# AMMECR1 domain minibinder: interface mutation notes

The binder covers a surface of the AMMECR1 domain-containing protein from Acidobacteriota built around one strand, with helix and loop residues on either side. The target is largely apolar here, with charged residues around the greasy patches. The binder is a 70-residue minibinder that lays its first strand along the target strand and packs its first helix and C-terminal loop beside it.

Target sequence: MPITLDEAAELEISLSVLSPLRTVQPERVEVGRHGLLVSLHQHRGLLLPQVPIEHGWDRITFLEQTCRKAGLPADAWRAGAQIEVFTAEVFGDRDRD

Starting design: MRKLTLVIEKVGDYAFFKAKLNLTDGTPIEIEYRKKNPTKEDYYELLKEIRRVIEEEAKKGRLVLRKSPF

The predicted pose of the binder on its target:
């Protein structure tokens, strides 16, 4: 149901500012640096750079999971789907700035 | 600890952000941001505004947060 003021005060709020997307071959995807956008026709799925780190995924798993996020078969990244990468700069509202 | 992550996309010289915060009656509050070549200070000011809106609506007892799709 609705959140309380105390719960709102405990939120970590952040902005992820994405670099422009660029198309790459799957071999060039770097876990720990890149976020992924996978697309084919009207299907799009995006995962942020911290996601594979948080889950302990390798590059292949990152590609597969991004395909699933797009509603595509896990192996769509092998052929057919466009693979784009980006980096992200993160700003937290309670960062030391 | 709950997290709310908001994604800003850049197109040309512009940074874009659009998000919806859901209220208990199902009506969304839409937050939009569009700015040419924003600075780091601009991003921190946006965060302060988002925090302020969230806390104001939660104080009124009508803000619902859903899990982030990211």
């Amino acid at each position: 149901m609705p959140i309380t003021l105390d719960e709102a005060a405990e939120l970590e709020i952040s902005l992820s500012v994405l670099s422009p997307l660029r198309t790459v071959q799957p071999e060039r995807v770097e876990v720990g640096r890149h976020g992924l956008l996978v697309s084919l026709h009207q299907h799009r799925g995006l995962l942020l750079p911290q996601v594979p780190i948080e889950h302990g995924w390798d590059r292949i798993t990152f590609l597969e999971q991004t395909c699933r996020k797009a509603g595509l078969p896990a192996d769509a990244w092998r052929a057919g789907a466009q693979i784009e990468v980006f980096t992200a700069e993160v700003f937290g509202d309670r960062d030391r700035d | 600890m709950r997290k709310l992550t908001l994604v800003i996309e850049k197109v040309g010289d512009y940074a874009f952000f659009k998000a919806k915060l859901n209220l208990t009656d199902g009506t969304p509050i839409e937050i939009e941001y569009r700015k040419k070549n924003p600075t780091k200070e601009d991003y921190y000011e946006l965060l302060k505004e988002i925090r302020r809106v969230i806390e104001e609506e939660a104080k009124k007892g009508r803000l619902v947060l859903r899990k982030s799709p990211f």

The two strands were paired backbone to backbone from the target's E12 to L18. On the binder's helix, Y43 and L47 packed on the target's L15 and F91, while R51 formed a salt bridge with the target's D93. In the C-terminal loop, L63 and L65 packed on the target's I3.

The structures and binding effects below are plausible, but all are computed predictions and none was measured. Each mutant was compared with the best design so far, called the reference. All mutated positions are on the binder.

## 1. M1->G, I8->V and E41->D

This triple mutant was predicted to bind better than the starting design and became the reference, so all three mutations were carried forward. V8, in the first strand, kept the packing of I8 on the target's L15 and V17, along with the strand pairing. At the N-terminus, G1 lost the packing of M1 on the target's E12. Position 41, on the helix, had no steady contact before or after. The contacts do not explain the gain.

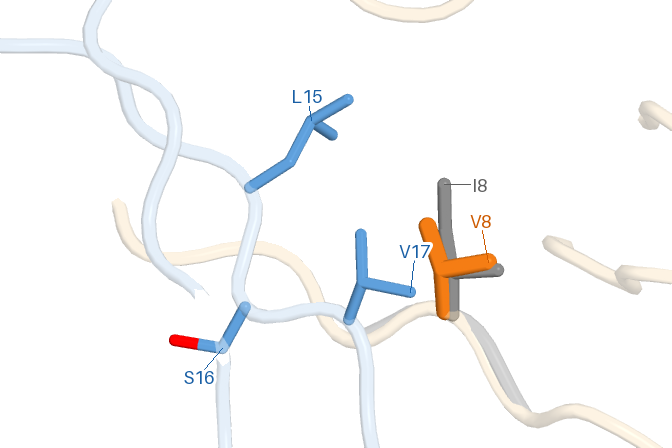
Close-up of I8->V, with the old side chain in gray, the new one in orange and the target's L15, S16 and V17 in blue. Only one of the repeated predictions is pictured each time, with dashes for its possible hydrogen bonds; the text follows the consensus of the predictions, so the two can differ.

## 2. V8->I, L46->A, R51->Y and A58->G

The predicted effect was strongly negative, and the reference stayed as it was. I8 made the same contacts as V8. On the helix, A46 lost most of L46's packing on the target's L15, and G58 lost A58's packing on the target's I3. Y51 still hydrogen-bonded to the target's backbone, but the salt bridge from R51 to the target's D93 was gone. Losing that charge pair probably contributed, since tyrosine carries no positive charge, though four mutations came together.

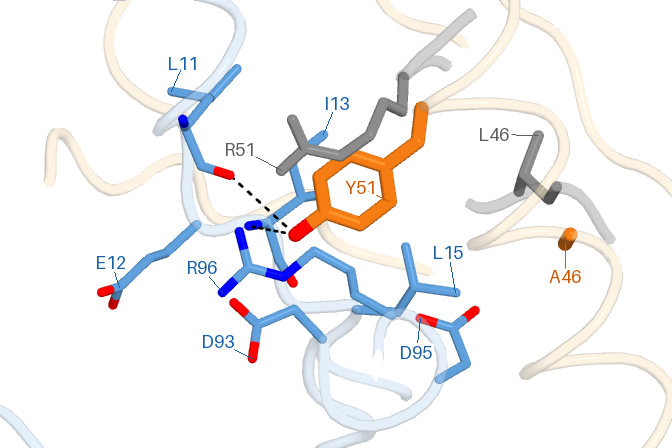
Close-up of R51->Y and L46->A, with the target's L11, E12, I13, L15, D93, D95 and R96.

## 3. V8->I, G26->F and V64->E

This mutant was predicted to bind worse, so the reference was kept. I8 again matched V8 contact for contact. Position 26, in a strand away from the interface, touched nothing steadily as glycine or as phenylalanine. In the C-terminal loop, E64 packed on the target's M1, which V64 had only grazed, while the unmutated A58 lost its packing on the target's I3. These small shifts do not account clearly for the result.

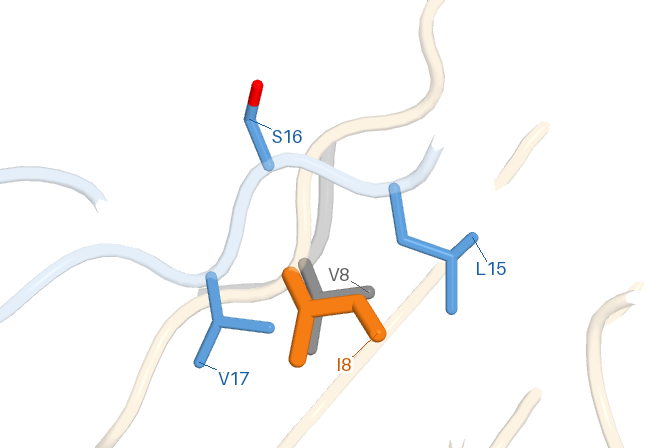
Close-up of V8->I, with the target's L15, S16 and V17.

## 4. G1->P, I54->R and L63->A

Predicted binding was worse, and none of the mutations was kept. R54, on the helix, gained a hydrogen bond to the backbone of the target's A8 and packed on L11. Its neighbor R51, however, lost its own bond to A8 and its packing on the target's I13. In the loop, A63 lost both the backbone pairing and the packing that L63 had made with the target's I3. The smaller alanine probably left that apolar contact unfilled, but the share of each mutation is unknown.

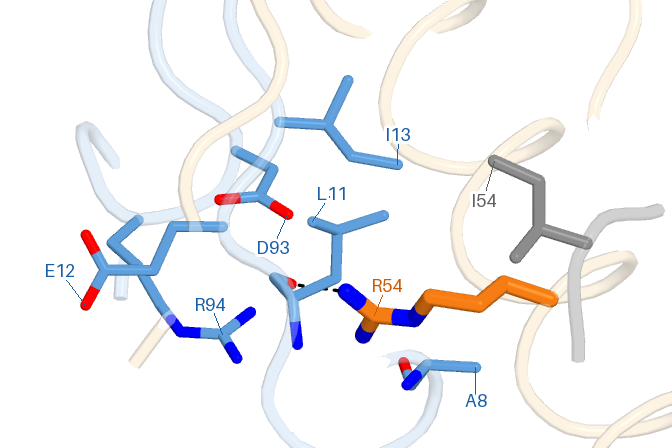
Close-up of I54->R, with the target's A8, L11, E12, I13, D93 and R94.

## 5. L4->A, V7->A and K59->H

The predicted effect was negative, and the reference did not change. A4 kept its backbone pairing with the target's E12 and S14, and A7 still packed on the target's L18. On the helix, H59 lost most of K59's packing on the target's L5. The two alanines offer less apolar surface than leucine and valine, which may have weakened the strand's grip even though the pairing survived.

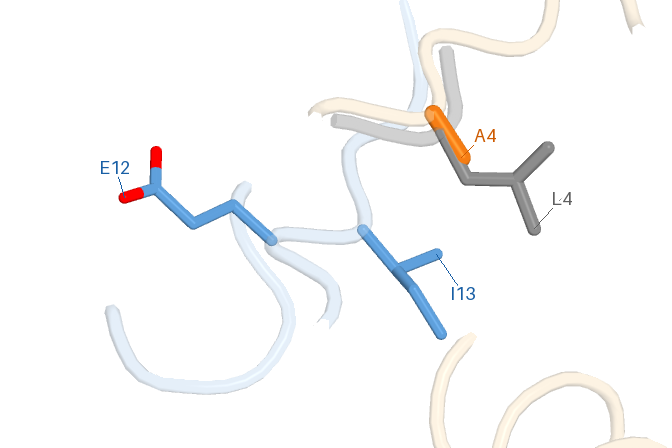
Close-up of L4->A, with the target's E12 and I13.

## 6. L4->V, E9->R, E55->D and A58->D

This mutant, too, was predicted to bind worse than the reference, which remained in place. V4 kept the strand pairing. R9 lost E9's slight touch on the target's L18, and D55, one carbon shorter than E55, no longer packed on the target's L5. D58 packed on the target's L5 and A8 instead of I3, and the nearby L63 lost all its contact with I3. An acid at position 58 probably suits these apolar neighbors poorly.

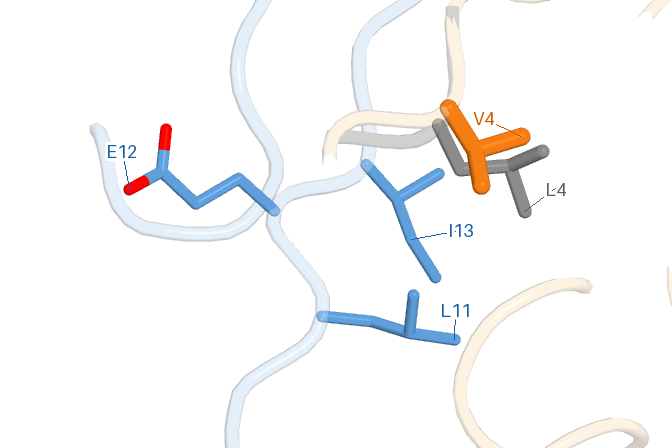
Close-up of L4->V, with the target's L11, E12 and I13.

## 7. R2->L, E9->R, D41->S and E55->D

The four mutations together gave worse predicted binding, and the reference stood. L2 held on to both contacts of R2: packing on the target's L11 and backbone pairing with E12. S41 was as idle as D41, and D55 again lost E55's packing on the target's L5. R9 now sat close to the target's R44, and repulsion between the two positive charges is a likely handicap.

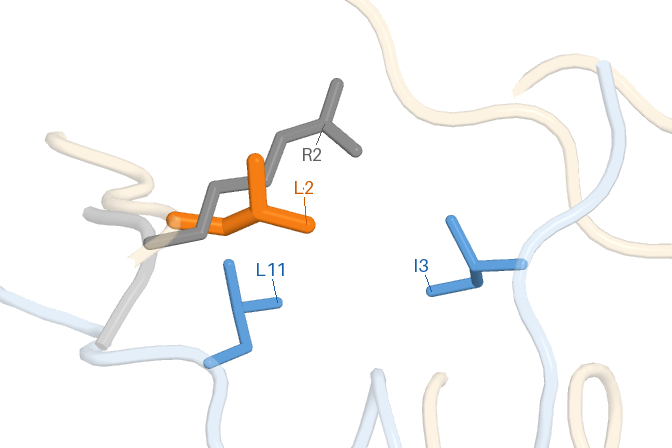
Close-up of R2->L, with the target's I3 and L11.

## 8. Y43->F, R51->I and E55->R

Here the predicted effect was negative, and the reference was retained. All three positions lie on the helix. F43 still packed on the target's V17 and F91 but lost L15. I51 packed on the target's I13 and D93, without R51's salt bridge to D93 or its hydrogen bonds to the backbone of A8 and L11. R55 lost E55's packing on L5. The likeliest weakness is I51, which cannot replace R51's polar contacts, although the mutations were not separated.

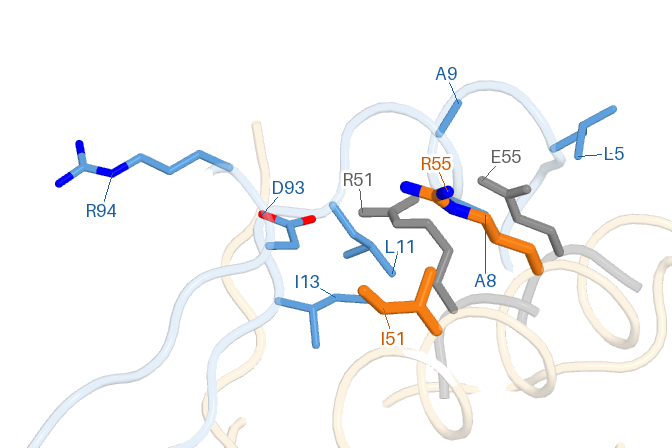
Close-up of R51->I and E55->R, with the target's L5, A8, A9, L11, I13, D93 and R94.

## 9. L47->A, R62->K, V64->T and L65->M

Predicted binding was about the same, so the reference was kept. On the helix, L47 had packed on the target's I13, S14, L15, F91, G92 and D93, whereas A47 reached only L15 and D93. M65 repeated the loop packing of L65 on the target's I3 and L11. New salt bridges formed from the binder's K3 to the target's E54 and from D41 to R96. These may have offset the smaller side chain at position 47.

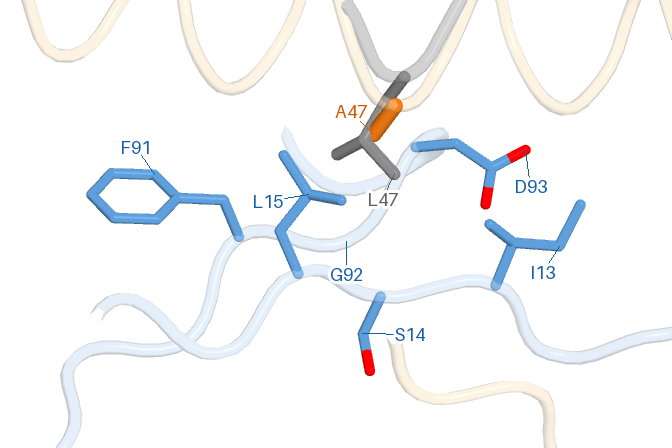
Close-up of L47->A, with the target's I13, S14, L15, F91, G92 and D93.

## 10. V8->L, L47->H and R51->I

This mutant was predicted to bind worse and was not carried forward. L8 kept every contact of V8. H47 hydrogen-bonded to the backbone of the target's I13 and G92 but lost L47's packing on L15 and F91. I51 again lacked R51's salt bridge and hydrogen bonds. A polar ring at 47 and an uncharged side chain at 51 both seem poor substitutes, and their effects cannot be told apart here.

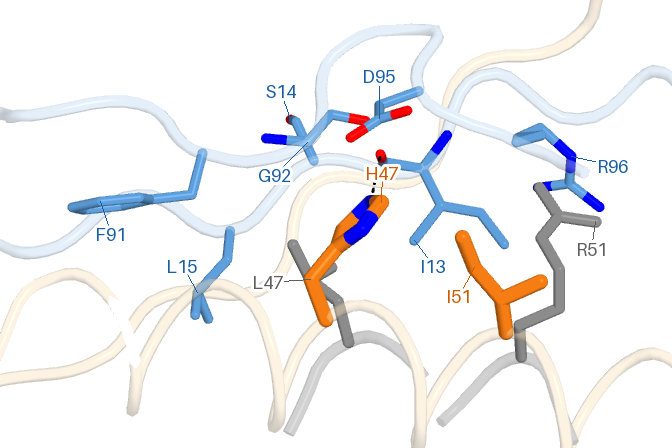
Close-up of L47->H and R51->I, with the target's I13, S14, L15, F91, G92, D95 and R96.

## 11. L6->Y, K40->P and P69->S

The predicted effect was positive, and this mutant became the new reference with all three mutations. In the first strand, Y6 kept the backbone pairing with the target's S14 and S16 but moved its packing from L15 to I13. P40, at the start of the helix, packed on the target's F91 as K40 had. S69, near the C-terminus, had no steady contact. The unmutated D41 gained a salt bridge with the target's R96, an attraction between opposite charges that may have helped.

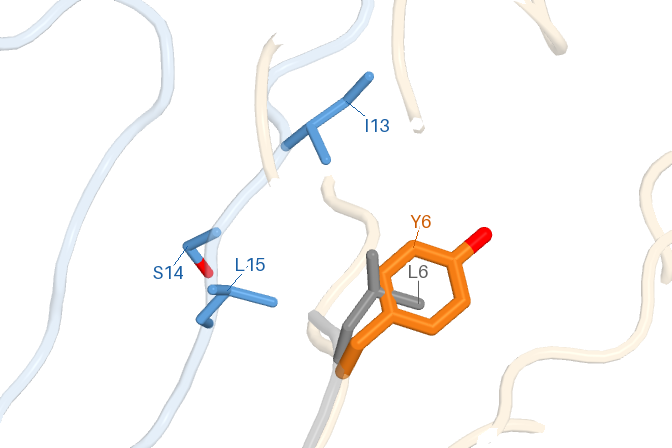
Close-up of L6->Y, with the target's I13, S14 and L15.

## 12. L47->T, K59->L and L63->F

Worse binding was predicted, and the reference held. T47 packed only on the target's L15 and D93, the same pair that A47 had reached without a predicted loss. L59 lost most of K59's packing on the target's L5, while F63 kept both of L63's contacts with I3. Elsewhere, R2 lost its packing on L11 and A58 its packing on I3. The contacts do not show which mutation was responsible.

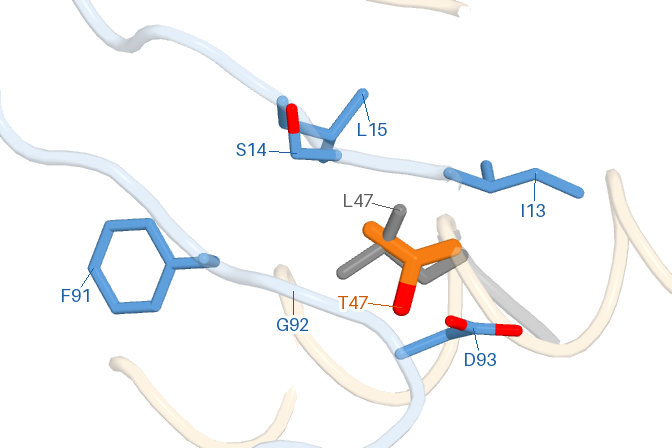
Close-up of L47->T, with the target's I13, S14, L15, F91, G92 and D93.

## 13. R2->E, D41->W and Y44->Q

The predicted effect of this combination was negative, leaving the reference unchanged. E2 kept its backbone pairing with the target's E12 but lost R2's packing on L11. On the helix, W41 gave up D41's salt bridge with the target's R96, and Q44 lost nearly all of Y44's contact with F91, D95 and R96. Replacing an acid and an aromatic ring probably loosened this end of the interface.

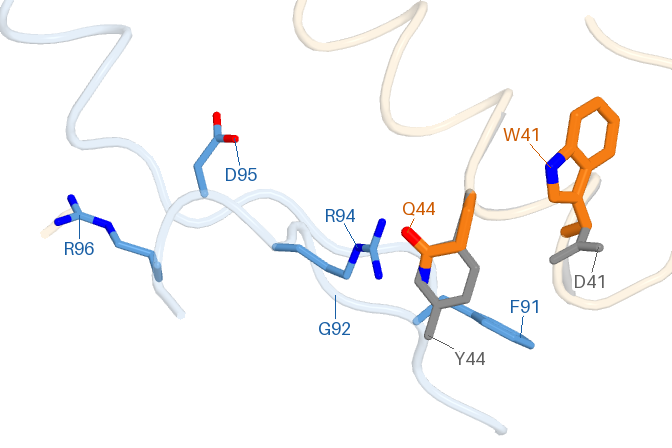
Close-up of Y44->Q and D41->W, with the target's F91, G92, R94, D95 and R96.

## 14. K3->E, L4->R and V7->T

This first-strand mutant was predicted to bind worse, and the reference stayed. E3 placed a negative charge close to the target's E12, where K3 had packed favorably. R4 kept the strand pairing but lost L4's packing on the target's L11, and T7 made only slight contact with L18. Like charges at position 3 are a probable cost, alongside the loss of apolar packing.

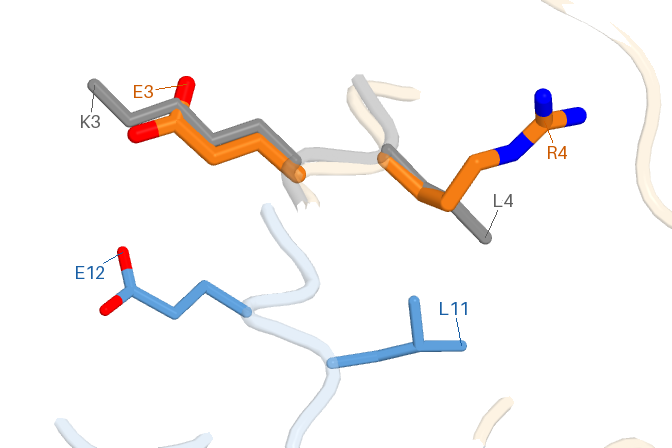
Close-up of L4->R and K3->E, with the target's L11 and E12.

## 15. R2->I, V7->L, E9->F and K10->L

Predicted binding improved, and all four mutations entered the new reference. I2 kept R2's packing on the target's L11 and its pairing with E12. L7 shifted from the target's L18 to L46 and L48. F9 packed on L18 and L46, where E9 had only grazed L18. L10 kept K10's packing on V17, added L18 and P20, and gained backbone pairing with L18. The larger apolar surface probably suits this greasy part of the target, though no single mutation can be credited.

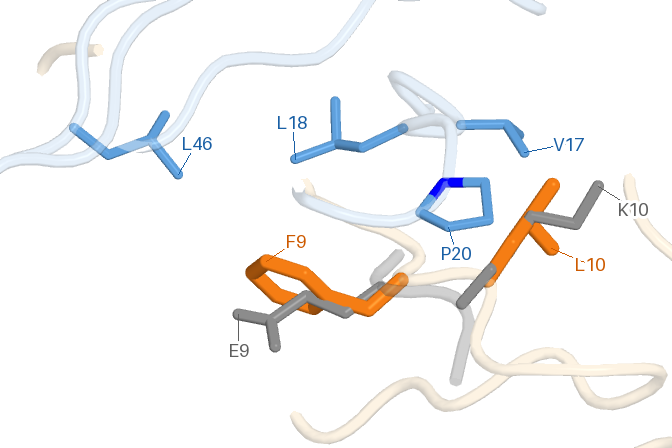
Close-up of K10->L and E9->F, with the target's V17, L18, P20 and L46.

## 16. V53->T, I54->M and L65->I

The prediction showed essentially no change, and the reference was kept. T53, on the helix, had no steady contact, like V53. M54 packed on the target's I13, which I54 had only brushed, and I65 repeated L65's packing on I3 and L11. A58 lost its packing on I3. Swapping one apolar side chain for another of similar size at 54 and 65 seems to have been tolerated.

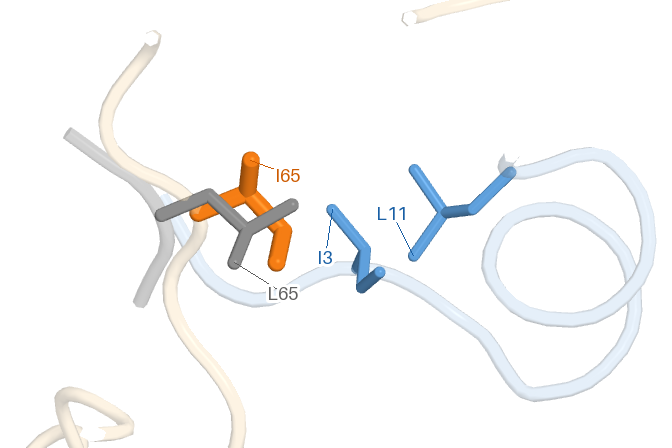
Close-up of L65->I, with the target's I3 and L11.

## 17. Y6->R, V8->K and Y43->R

This mutant was predicted to bind far worse, and the reference remained. Y6 had packed on the target's I13, V8 on L15 and V17, and Y43 on L15, V17 and F91. With the three mutations, the model no longer placed the binder reliably, so there are no new contacts to interpret. Three positive charges facing apolar residues are the probable cause, taken together.

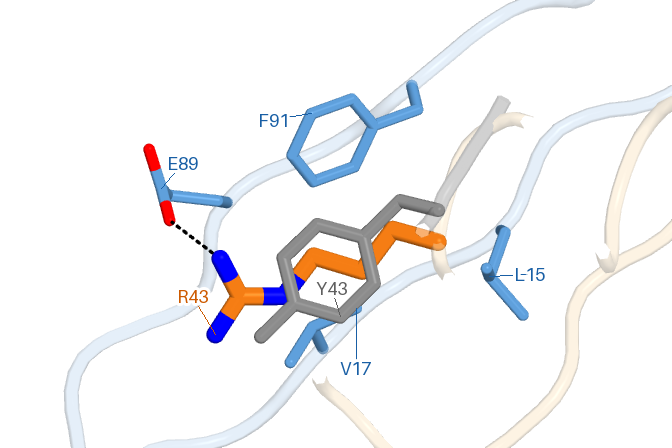
Close-up of Y43->R, with the target's L15, V17, E89 and F91.

## 18. F17->I, P40->D and A58->W

The predicted loss was large, and no mutation was carried forward. I17, in the second strand, lost most of F17's packing on the target's L15. D40 still packed on F91 but sat near the like-charged E89. W58 packed on the target's I3, T4, L5 and A8, more than A58 had reached. Meanwhile, F9 lost L46 and L10 lost its backbone pairing with L18. The bulk of tryptophan may have disturbed the fit, but the other two mutations could also have contributed.

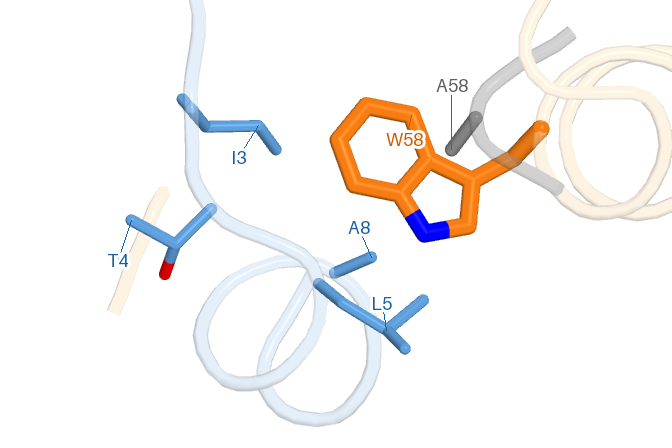
Close-up of A58->W, with the target's I3, T4, L5 and A8.

## 19. Y6->W, L63->I, L65->A and F70->Y

This mutant was predicted to bind worse, and the reference was unchanged. W6 kept Y6's packing on the target's I13 and its strand pairing. In the C-terminal loop, I63, A65 and Y70 also held the listed contacts of the residues they replaced, and only A58 lost its packing on I3. A65 offers less apolar surface than L65, which may matter, but the contacts leave most of the result unexplained.

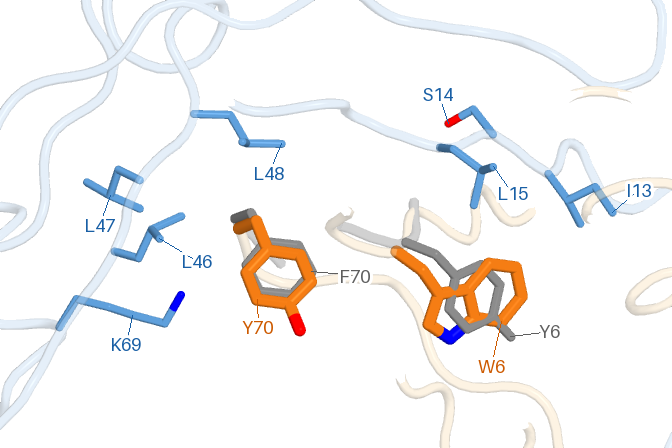
Close-up of Y6->W and F70->Y, with the target's I13, S14, L15, L46, L47, L48 and K69.

## The final design

The best design was the reference set by mutant 15. It combined M1->G, R2->I, L6->Y, V7->L, I8->V, E9->F, K10->L, K40->P, E41->D and P69->S, and was predicted to bind far better than the starting design.

Final design: GIKLTYLVFLVGDYAFFKAKLNLTDGTPIEIEYRKKNPTPDDYYELLKEIRRVIEEEAKKGRLVLRKSSF

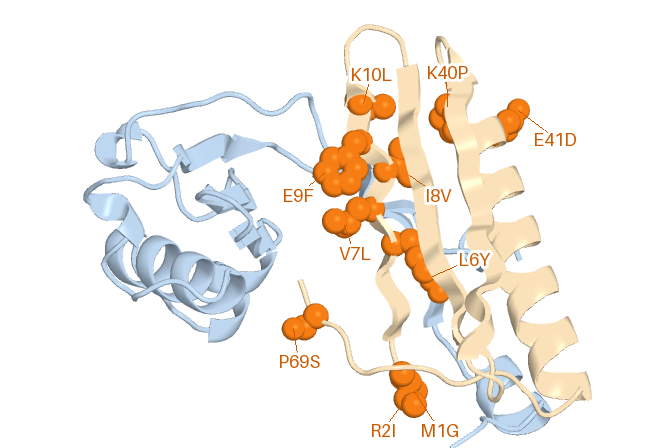
The whole final complex, with the target in pale blue, the binder in pale orange and the side chains that differ from the start as orange spheres.

## What this target wants from a binder

The predictions favor a first strand that pairs with the target's E12 to L18 and carries mostly apolar side chains. Leucine at 4, valine at 8 and the set I2, L7, F9 and L10 fit the target's L11, L15 to L18, L46 and L48. Isoleucine and leucine kept the same contacts at 8, so the preference for valine is uncertain. Tyrosine is favored at 6, and lysine at 3 suits the target's E12.

On the helix, the predictions favor aromatic Y43 and Y44 near the target's F91, and R51 for its salt bridge with D93 and its hydrogen bonds to the backbone. D41 can pair with the target's R96. L47 makes broad contact, yet alanine there, among other mutations, cost nothing overall. A58 sits in a spot where glycine, aspartate and tryptophan all appeared in weaker predictions. In the C-terminal loop, L63 and an apolar residue at 65 cover the target's I3.

What to avoid, on these predictions, is charge facing the apolar strand, acids near the target's E12 or E89, arginine near its R44, and the loss of R51. Most mutations were tested in groups, so these are preferences to test one at a time, not settled rules.